# Mutations in a minibinder against a winged helix-turn-helix regulator

The binder covers a long, mostly helical surface on a winged helix-turn-helix transcriptional regulator from a Nitrospirota bacterium. Leucines and phenylalanines fill the middle of this surface, with polar loop residues and charged side chains around them. The binder is a helical miniprotein of 71 residues.

Target sequence: MARVEEIQTMNTARQNEDLKGVCKETAKLFKILSNSVRLEILCHILSRKEICVKNLTEFLGRRQANVSQHLAILRNTGIIDFTRRENYVCYFLKDKKLVKLLMEFKSTIGKSRMIDFCREDGRGILVEQKFKLITAK

Starting binder sequence: SAREEFRSEADREFTAEFARAMIRYVASLGGREALLELFREMDPEELRRRAVRSMDEEERRSFDELWDELQ

Co-folded model of the target and the binder:
Amino acid sequence: MARVEEIQTMNTARQNEDLKGVCKETAKLFKILSNSVRLEILCHILSRKEICVKNLTEFLGRRQANVSQHLAILRNTGIIDFTRRENYVCYFLKDKKLVKLLMEFKSTIGKSRMIDFCREDGRGILVEQKFKLITAK
Amino acid sequence: SAREEFRSEADREFTAEFARAMIRYVASLGGREALLELFREMDPEELRRRAVRSMDEEERRSFDELWDELQ
């Protein structure tokens, strides 16, 4: 009886501390990603482990200056970083704690009506598919 | 243009879907207690406003019921 209560108490305390940590990281992620462009950027980086700016701007269909502005915001917060490869700059996820959280959100978002966003192959540009669906009506 | 207007609406809908997904994820971790912890880090009215934006009527009603219980 006392042994079971002690184990349950330890598990509850550990779970409570884990919950506080997850909630802090979730709030941080939401505040940064409450912009669809930044969320889209992270989804593409997550899907590909690493992505160079040229390819990222092609996938997003946005001007490089606009994408670079959002990349700077994400980098300044410590979520992503870059490396140089010959003539281009490639970004990767730096904050390993957020990788796990992004994978959970990617799974949940993939179940929504905004399908194909953050697909594992990184080819689903949700805006184009949604535009076709709306105009077909 | 119609494409620009569609993209702007899709961006808003996407942000709302992400907010909803984050709330569902946090609730799945520990229900009411988890959501209260999230609200200590974020403005709950702003979070609610974003989360319900693209919900259908049934989803919105269910979310509002949960939200009222947490207040």

In the starting design, binder helix 1 runs from target V127, F131 and I134, past S36 and L39, to a hydrophobic patch that includes F30, L33, L101 and F105. Binder helix 2 lies along the target stretch from L19 to A27, and the following loop and helix 3 gather around target F30.

All structures and outcomes here are computed predictions, and none is a measurement. Each variant is built on and compared with the baseline, meaning the best design so far. Mutations always refer to the binder.

## L38M

L38, in binder helix 2, rests against target A27. With methionine in its place, the variant is predicted to be a worse binder. No reliable pose emerges, so contacts cannot explain the loss, although a flexible chain may fill this site less firmly than leucine. The starting design remains the baseline.

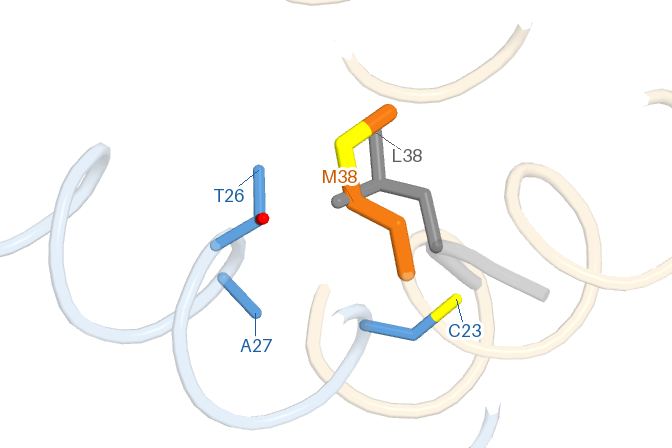
L38M beside target C23, T26 and A27, with the old side chain in gray, the new one in orange and target residues in blue. These views use one predicted model apiece and draw its polar contacts as dashes; a bond that most other predictions lack is treated as absent in the text.

## L29I and M42Y

Binder L29, in helix 1, touches target V22, while M42, in the loop after helix 2, lies against target A27 and F30. The complex bearing both mutations is predicted to be looser than with the baseline. Its geometry is uncertain, and the effect of a β-branched residue in the helix cannot be separated from that of a bulky ring in the loop. Neither mutation is kept.

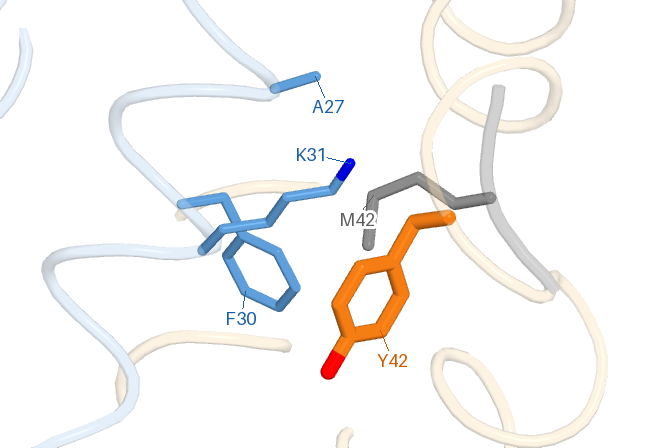
M42Y with target A27, F30 and K31.

## R7K and L38Q

R7, in binder helix 1, sits near the like charge of target R62, and binder L38 contacts target A27. When R7K and L38Q are introduced together, predicted binding declines. The binder cannot be placed with confidence. Lysine preserves the positive charge, whereas glutamine brings a polar amide to a nonpolar contact and may be the costlier change, but neither is tested alone. Both are dropped.

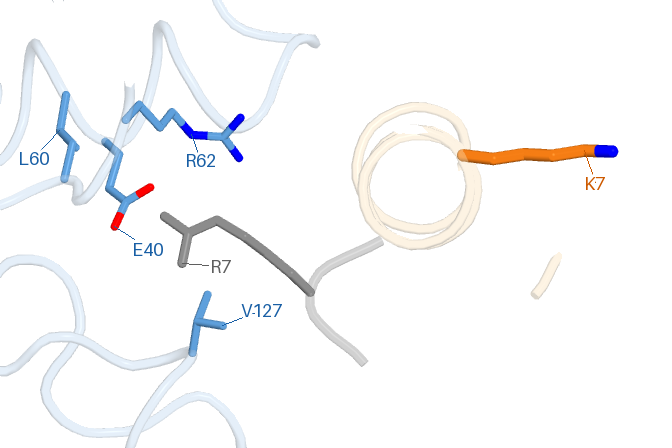
R7K with target E40, L60, R62 and V127, the variant overlaid on the earlier design's pose.

## L29M

This mutation exchanges the branched leucine that meets target V22 for an unbranched methionine. It seems to hurt predicted binding. The model settles on no dependable arrangement, so a preference for leucine's shape here is only an inference. L29 stays.

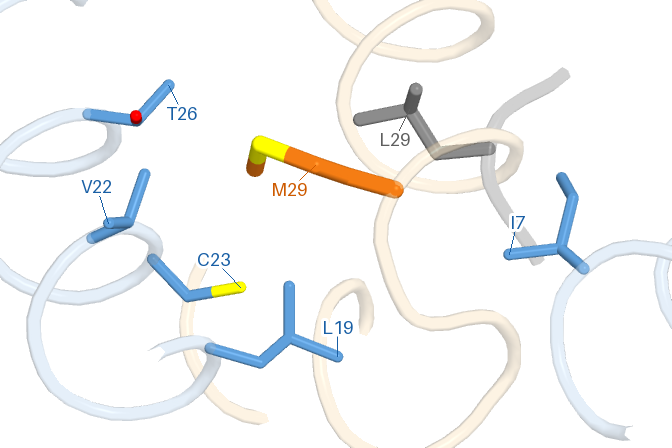
L29M with target I7, L19, V22, C23 and T26.

## A34F

The methyl group of A34, in binder helix 2, touches target L19. The phenylalanine variant is expected to bind less well than the baseline. It has no well-defined pose, but a large ring may not fit where helix 2 approaches the target so closely. Alanine is retained.

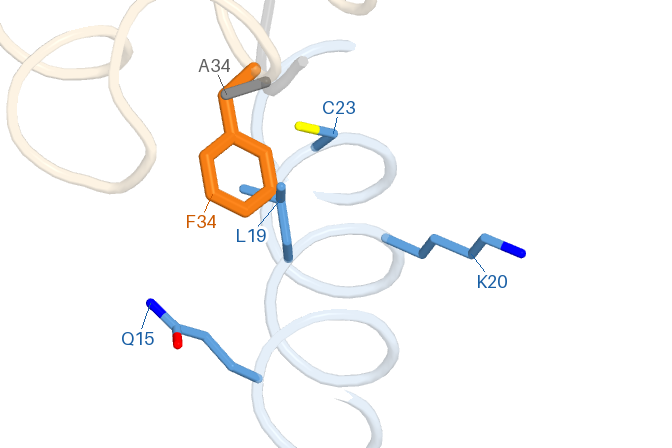
A34F with target Q15, L19, K20 and C23, the variant overlaid on the earlier design's pose.

## M22R

M22, in binder helix 1, lies against target T26 and F30. With arginine here, the modelled complex is likely looser than with the baseline. The new contacts cannot be read reliably. A plausible cause is the cost of burying a charge in the hydrophobic middle of the interface, and the mutation is discarded.

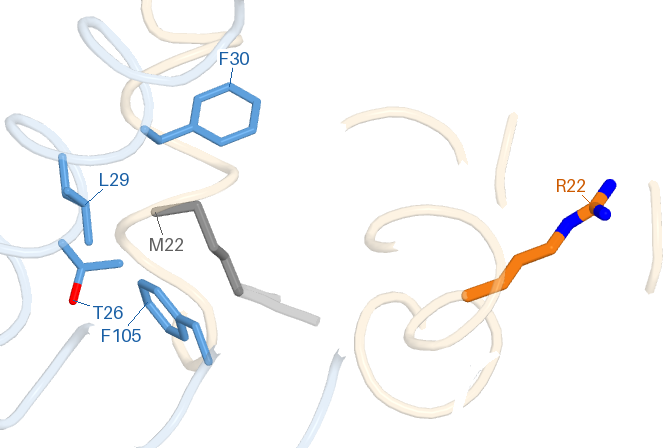
M22R with target T26, L29, F30 and F105, the variant overlaid on the earlier design's pose.

## A2L

A2, at the beginning of binder helix 1, only grazes target F131. When leucine is introduced, predicted binding holds steady. L2 finds no consistent partner on the target, which suggests that its added hydrophobic surface goes unused. The starting design is still the baseline.

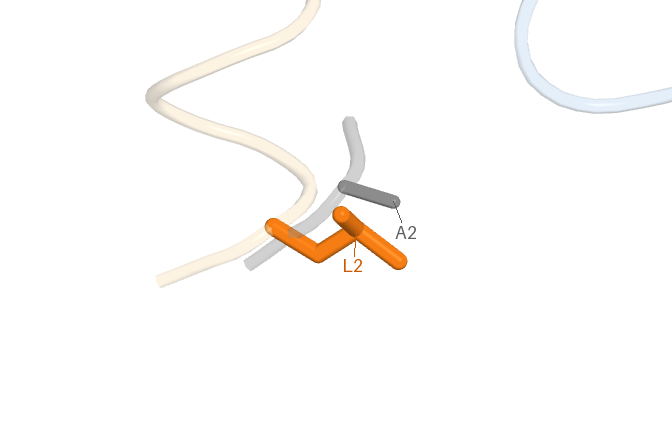
A2L with the old binder overlaid on the new pose and no target residue near enough to draw.

## L38F

Here the helix 2 leucine that contacts target A27 becomes phenylalanine. The mutation seems to help predicted binding. F38 reaches target T26 and F30 as well as A27. Elsewhere, binder Y25 gains a contact with target T26, and binder T15 loses one with target S34. A broad, rigid ring probably spans this face of the target helix better than leucine or methionine, so hydrophobicity alone appears insufficient. The L38F variant becomes the baseline.

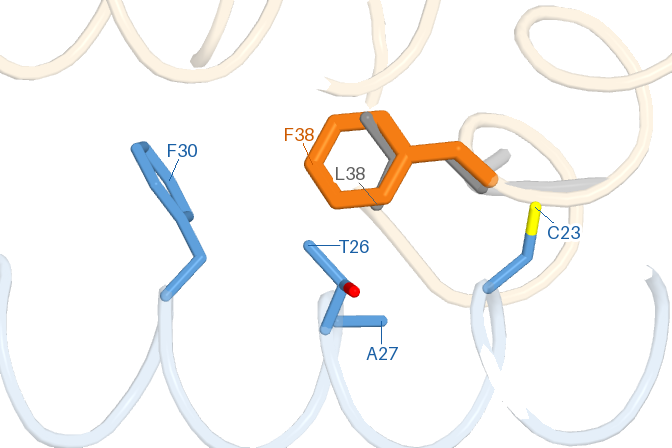
L38F with target C23, T26, A27 and F30.

## F18L and Y25H

Both positions lie in binder helix 1. F18 sits among target F30, L33, S34, L39 and F105, and Y25 contacts target T26, L101, E104 and F105. The double mutant is predicted to be a far worse binder. No trustworthy pose is obtained. Shrinking both aromatic residues, and making one more polar, probably leaves the central patch poorly filled, though the share of each mutation is unknown. Neither is carried forward.

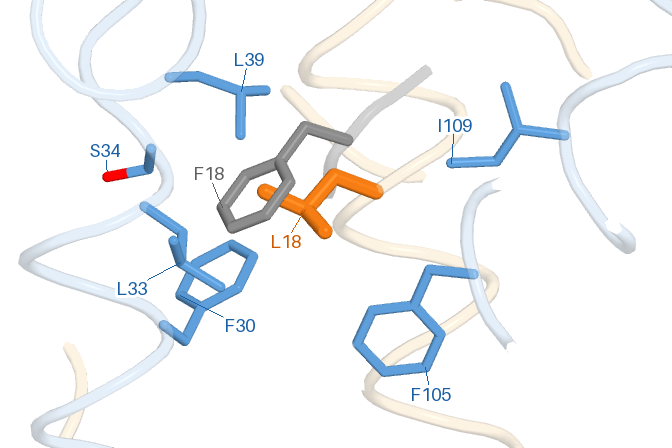
F18L with target F30, L33, S34, L39, F105 and I109.

## R50S

In the baseline, R50 of binder helix 3 makes only glancing contact with target F30 and S34. The complex bearing serine here is predicted to be looser. S50 has no lasting contact with the target, and the binder shifts: its R3 leaves target F131, and its F6 leaves target M114 and V127. Serine may offer too little surface to steady helix 3 against target F30, although this does not readily explain the distant losses. The baseline is unchanged.

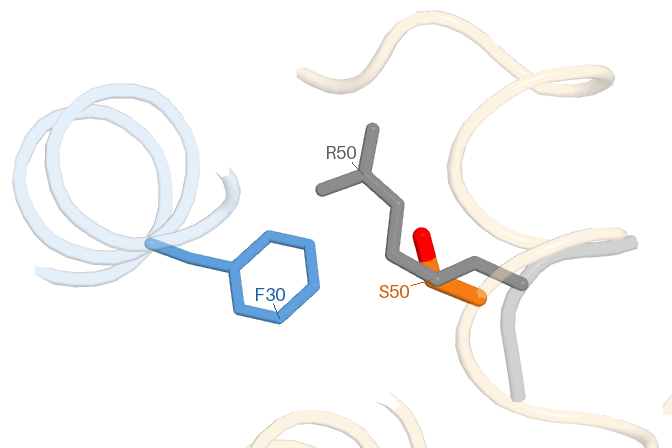
R50S with target F30, the old binder overlaid on the new pose.

## V26I

V26, in binder helix 1, lightly brushes target C23 and T26. When isoleucine adds one carbon at this position, computed binding declines. The pose is too uncertain to show why, though the space between the helices may leave little room for growth. Valine is kept.

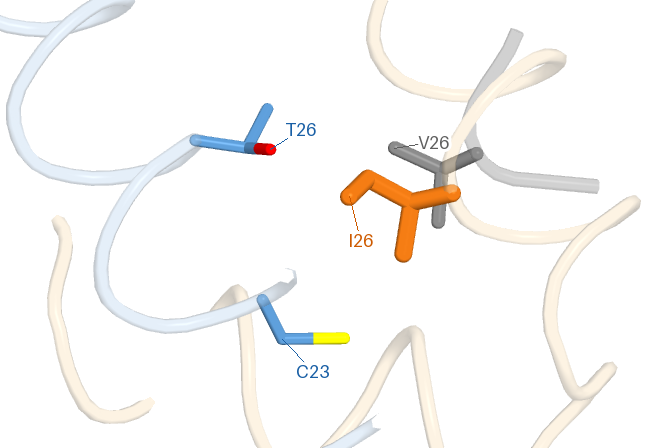
V26I with target C23 and T26.

## F14M

F14, in binder helix 1, nestles among target S36, L39, I115 and F117. Replacing it with methionine seems to help modelled binding. M14 keeps all of these partners and adds target F105. Binder R7 gains a salt bridge with target E40, and binder E17 meets target T108 and I109, while binder E13, A21 and M22 lose contacts with target M114, I109 and F105, respectively. The flexible chain may follow this pocket better than a ring and let the helix settle differently. F14M joins L38F in the baseline.

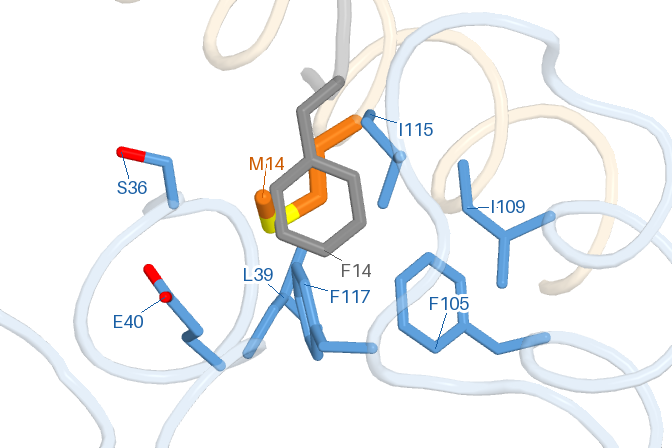
F14M with target S36, L39, E40, F105, I109, I115 and F117.

## G31Y

G31 lies in the loop between binder helices 1 and 2 and has no regular contact with the target. The tyrosine variant is expected to be a much worse binder. Its placement on the target is unresolved. Glycine allows backbone angles that other residues tolerate poorly, so tyrosine may distort the turn, or its ring may simply crowd the target. Glycine stays.

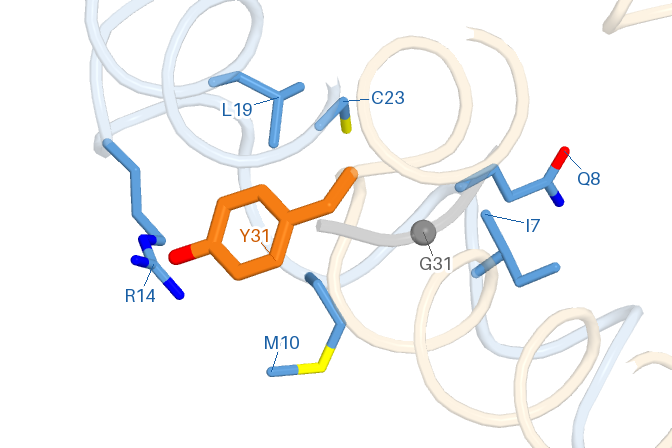
G31Y with target I7, Q8, M10, R14, L19 and C23, the variant overlaid on the earlier design's pose.

## Y25E

Binder Y25 bridges target T26 and L101, which belong to different helices. With glutamate in its place, the complex is predicted to be far looser. E25 touches target K100 and L101 but no longer T26, and binder F18 loses its contact with target S34. A neighbouring lysine apparently cannot compensate for replacing the bridging ring with a charge. The mutation is not kept.

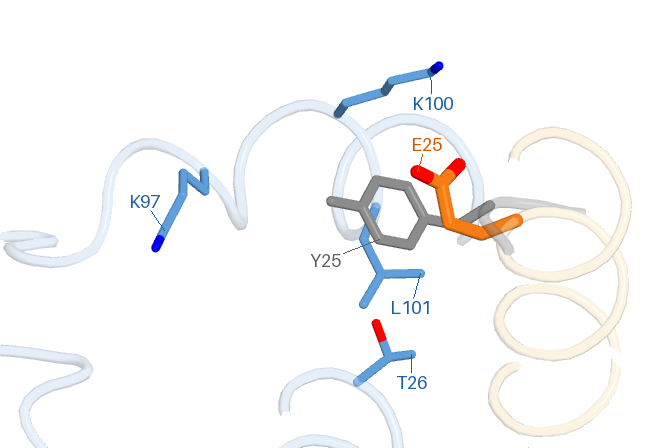
Y25E with target T26, K97, K100 and L101.

## M22L and R50T

In the current baseline, binder M22 contacts target T26, F30 and L101, and binder R50 forms a hydrogen bond to target S34. When leucine and threonine are introduced together, predicted binding improves greatly. L22 keeps the partners of the methionine, while T50 gives up the hydrogen bond and rests on target F30. Binder T15, E37 and E41 gain contacts with target S34, L19 and C23, respectively. Binder R3 loses its salt bridge to target E128, and binder F18 loses touch with target F30 and S34.

Leucine may fill the same hydrophobic site with less flexibility to lose, and threonine offers target F30 a methyl group that serine lacks. Neither mutation is tested alone, so the gain belongs to the pair. Both enter the baseline.

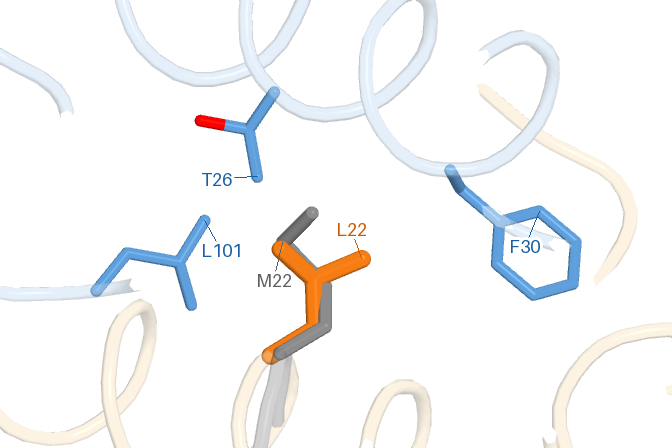
M22L with target T26, F30 and L101.

## Y25M

Binder Y25, which still spans target T26 and L101, now becomes methionine. This seems to hurt predicted binding severely. M25 retains only target L101. Binder M14 gains target I109, but the salt bridges from binder R7 to target E128 and from binder R24 to target E104 disappear, as does the contact of binder E37 with target L19. Since a nonpolar replacement fares poorly, as a charged one does, the size and shape of tyrosine probably matter. Y25 is retained.

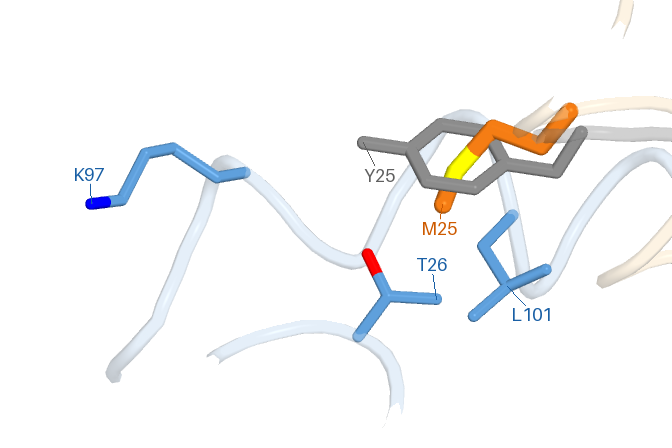
Y25M with target T26, K97 and L101.

## R24E

R24, in binder helix 1, forms a salt bridge with target E104. The charge-reversed variant is predicted to be a worse binder. The pose shifts, and E24 pairs with target R113 and touches target I109. Binder T15 and F18 gain target S36 and F117, respectively, but binder R20 comes near the like charge of target R113. Binder A2 and R3 lose target F131, and binder F6 loses target M114. Repulsion from target E104 may push the helix into a less favorable position despite the new salt bridge. Arginine stays.

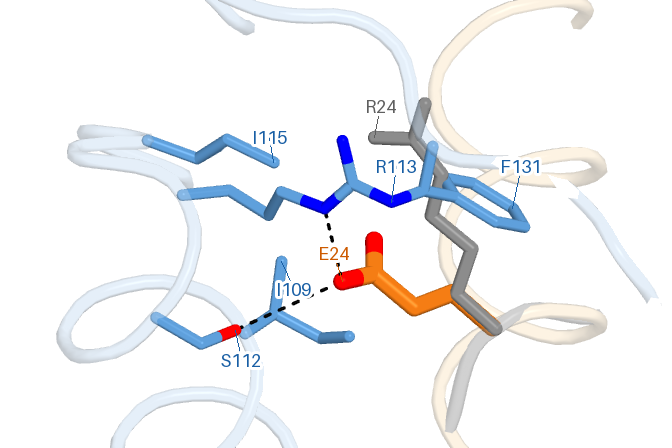
R24E with target I109, S112, R113, I115 and F131, the old binder overlaid on the new pose.

## A34Q

Binder A34, in contact with target L19, is changed to glutamine. The resulting complex is predicted to be much looser than with the baseline. Q34 still touches target L19, but binder E37 no longer does, a small change that does not fully explain so large a loss. Together with A34F, the result suggests that this position suits a small side chain. The mutation is dropped.

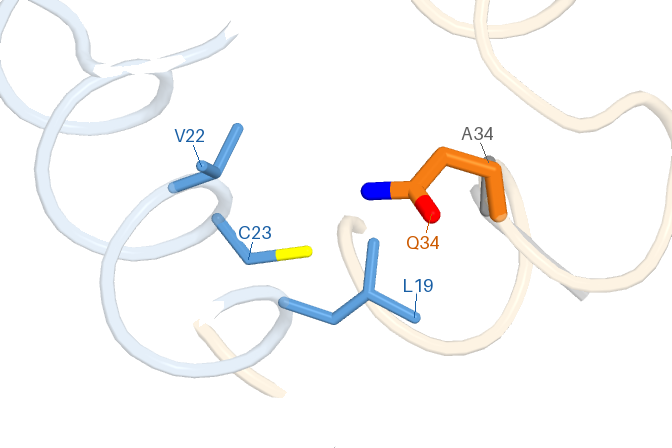
A34Q with target L19, V22 and C23.

## The design carrying F14M, M22L, L38F and R50T

The best design overall combines these four mutations. It is predicted to bind far better than the starting design, and its interface is modelled with confidence.

Final binder sequence: SAREEFRSEADREMTAEFARALIRYVASLGGREALLEFFREMDPEELRRTAVRSMDEEERRSFDELWDELQ

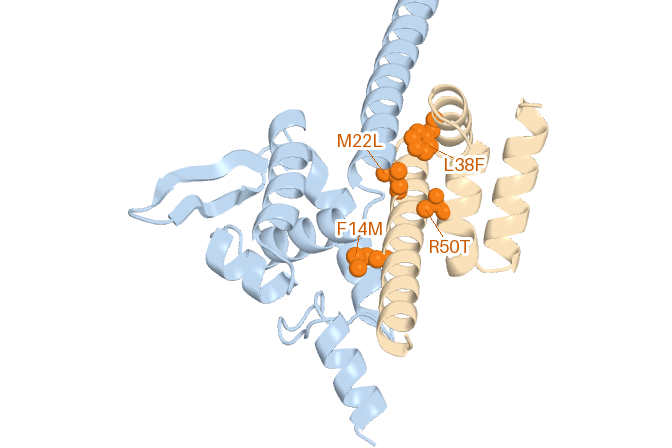
The whole final complex, with the target in pale blue, the binder in pale orange and the side chains that differ from the start as orange spheres.

## What the predictions favor against this target

The predictions favor a long helix whose hydrophobic side chains match the target in shape. Binder position 14 prefers methionine to phenylalanine in the pocket formed by target S36, L39, F105, I115 and F117. Position 25 prefers tyrosine, spanning target T26 and L101, to every replacement tried. Between them, binder F18 covers target L33, L39, L101 and F105, though its contribution is not isolated.

Around target T26, A27 and F30, the favored binder residues are phenylalanine at 38 and, as a pair, leucine at 22 and threonine at 50, with M42 and L47 completing the cover of target F30. At the other end, binder F6 lies against target M114, V127, F131 and I134. Polar contacts flank these patches: binder R24 pairs with target E104, binder R7 pairs with target E40 and E128, and binder D11 forms a hydrogen bond to target S36.

On the binder, the predictions argue against arginine at 22, a negative charge at 24, loss of the tyrosine at 25, methionine at 38 and serine at 50. They also favor leaving V26, L29, G31 and A34 as they are, which suggests that the turn between the first two helices tolerates little added bulk or change of shape.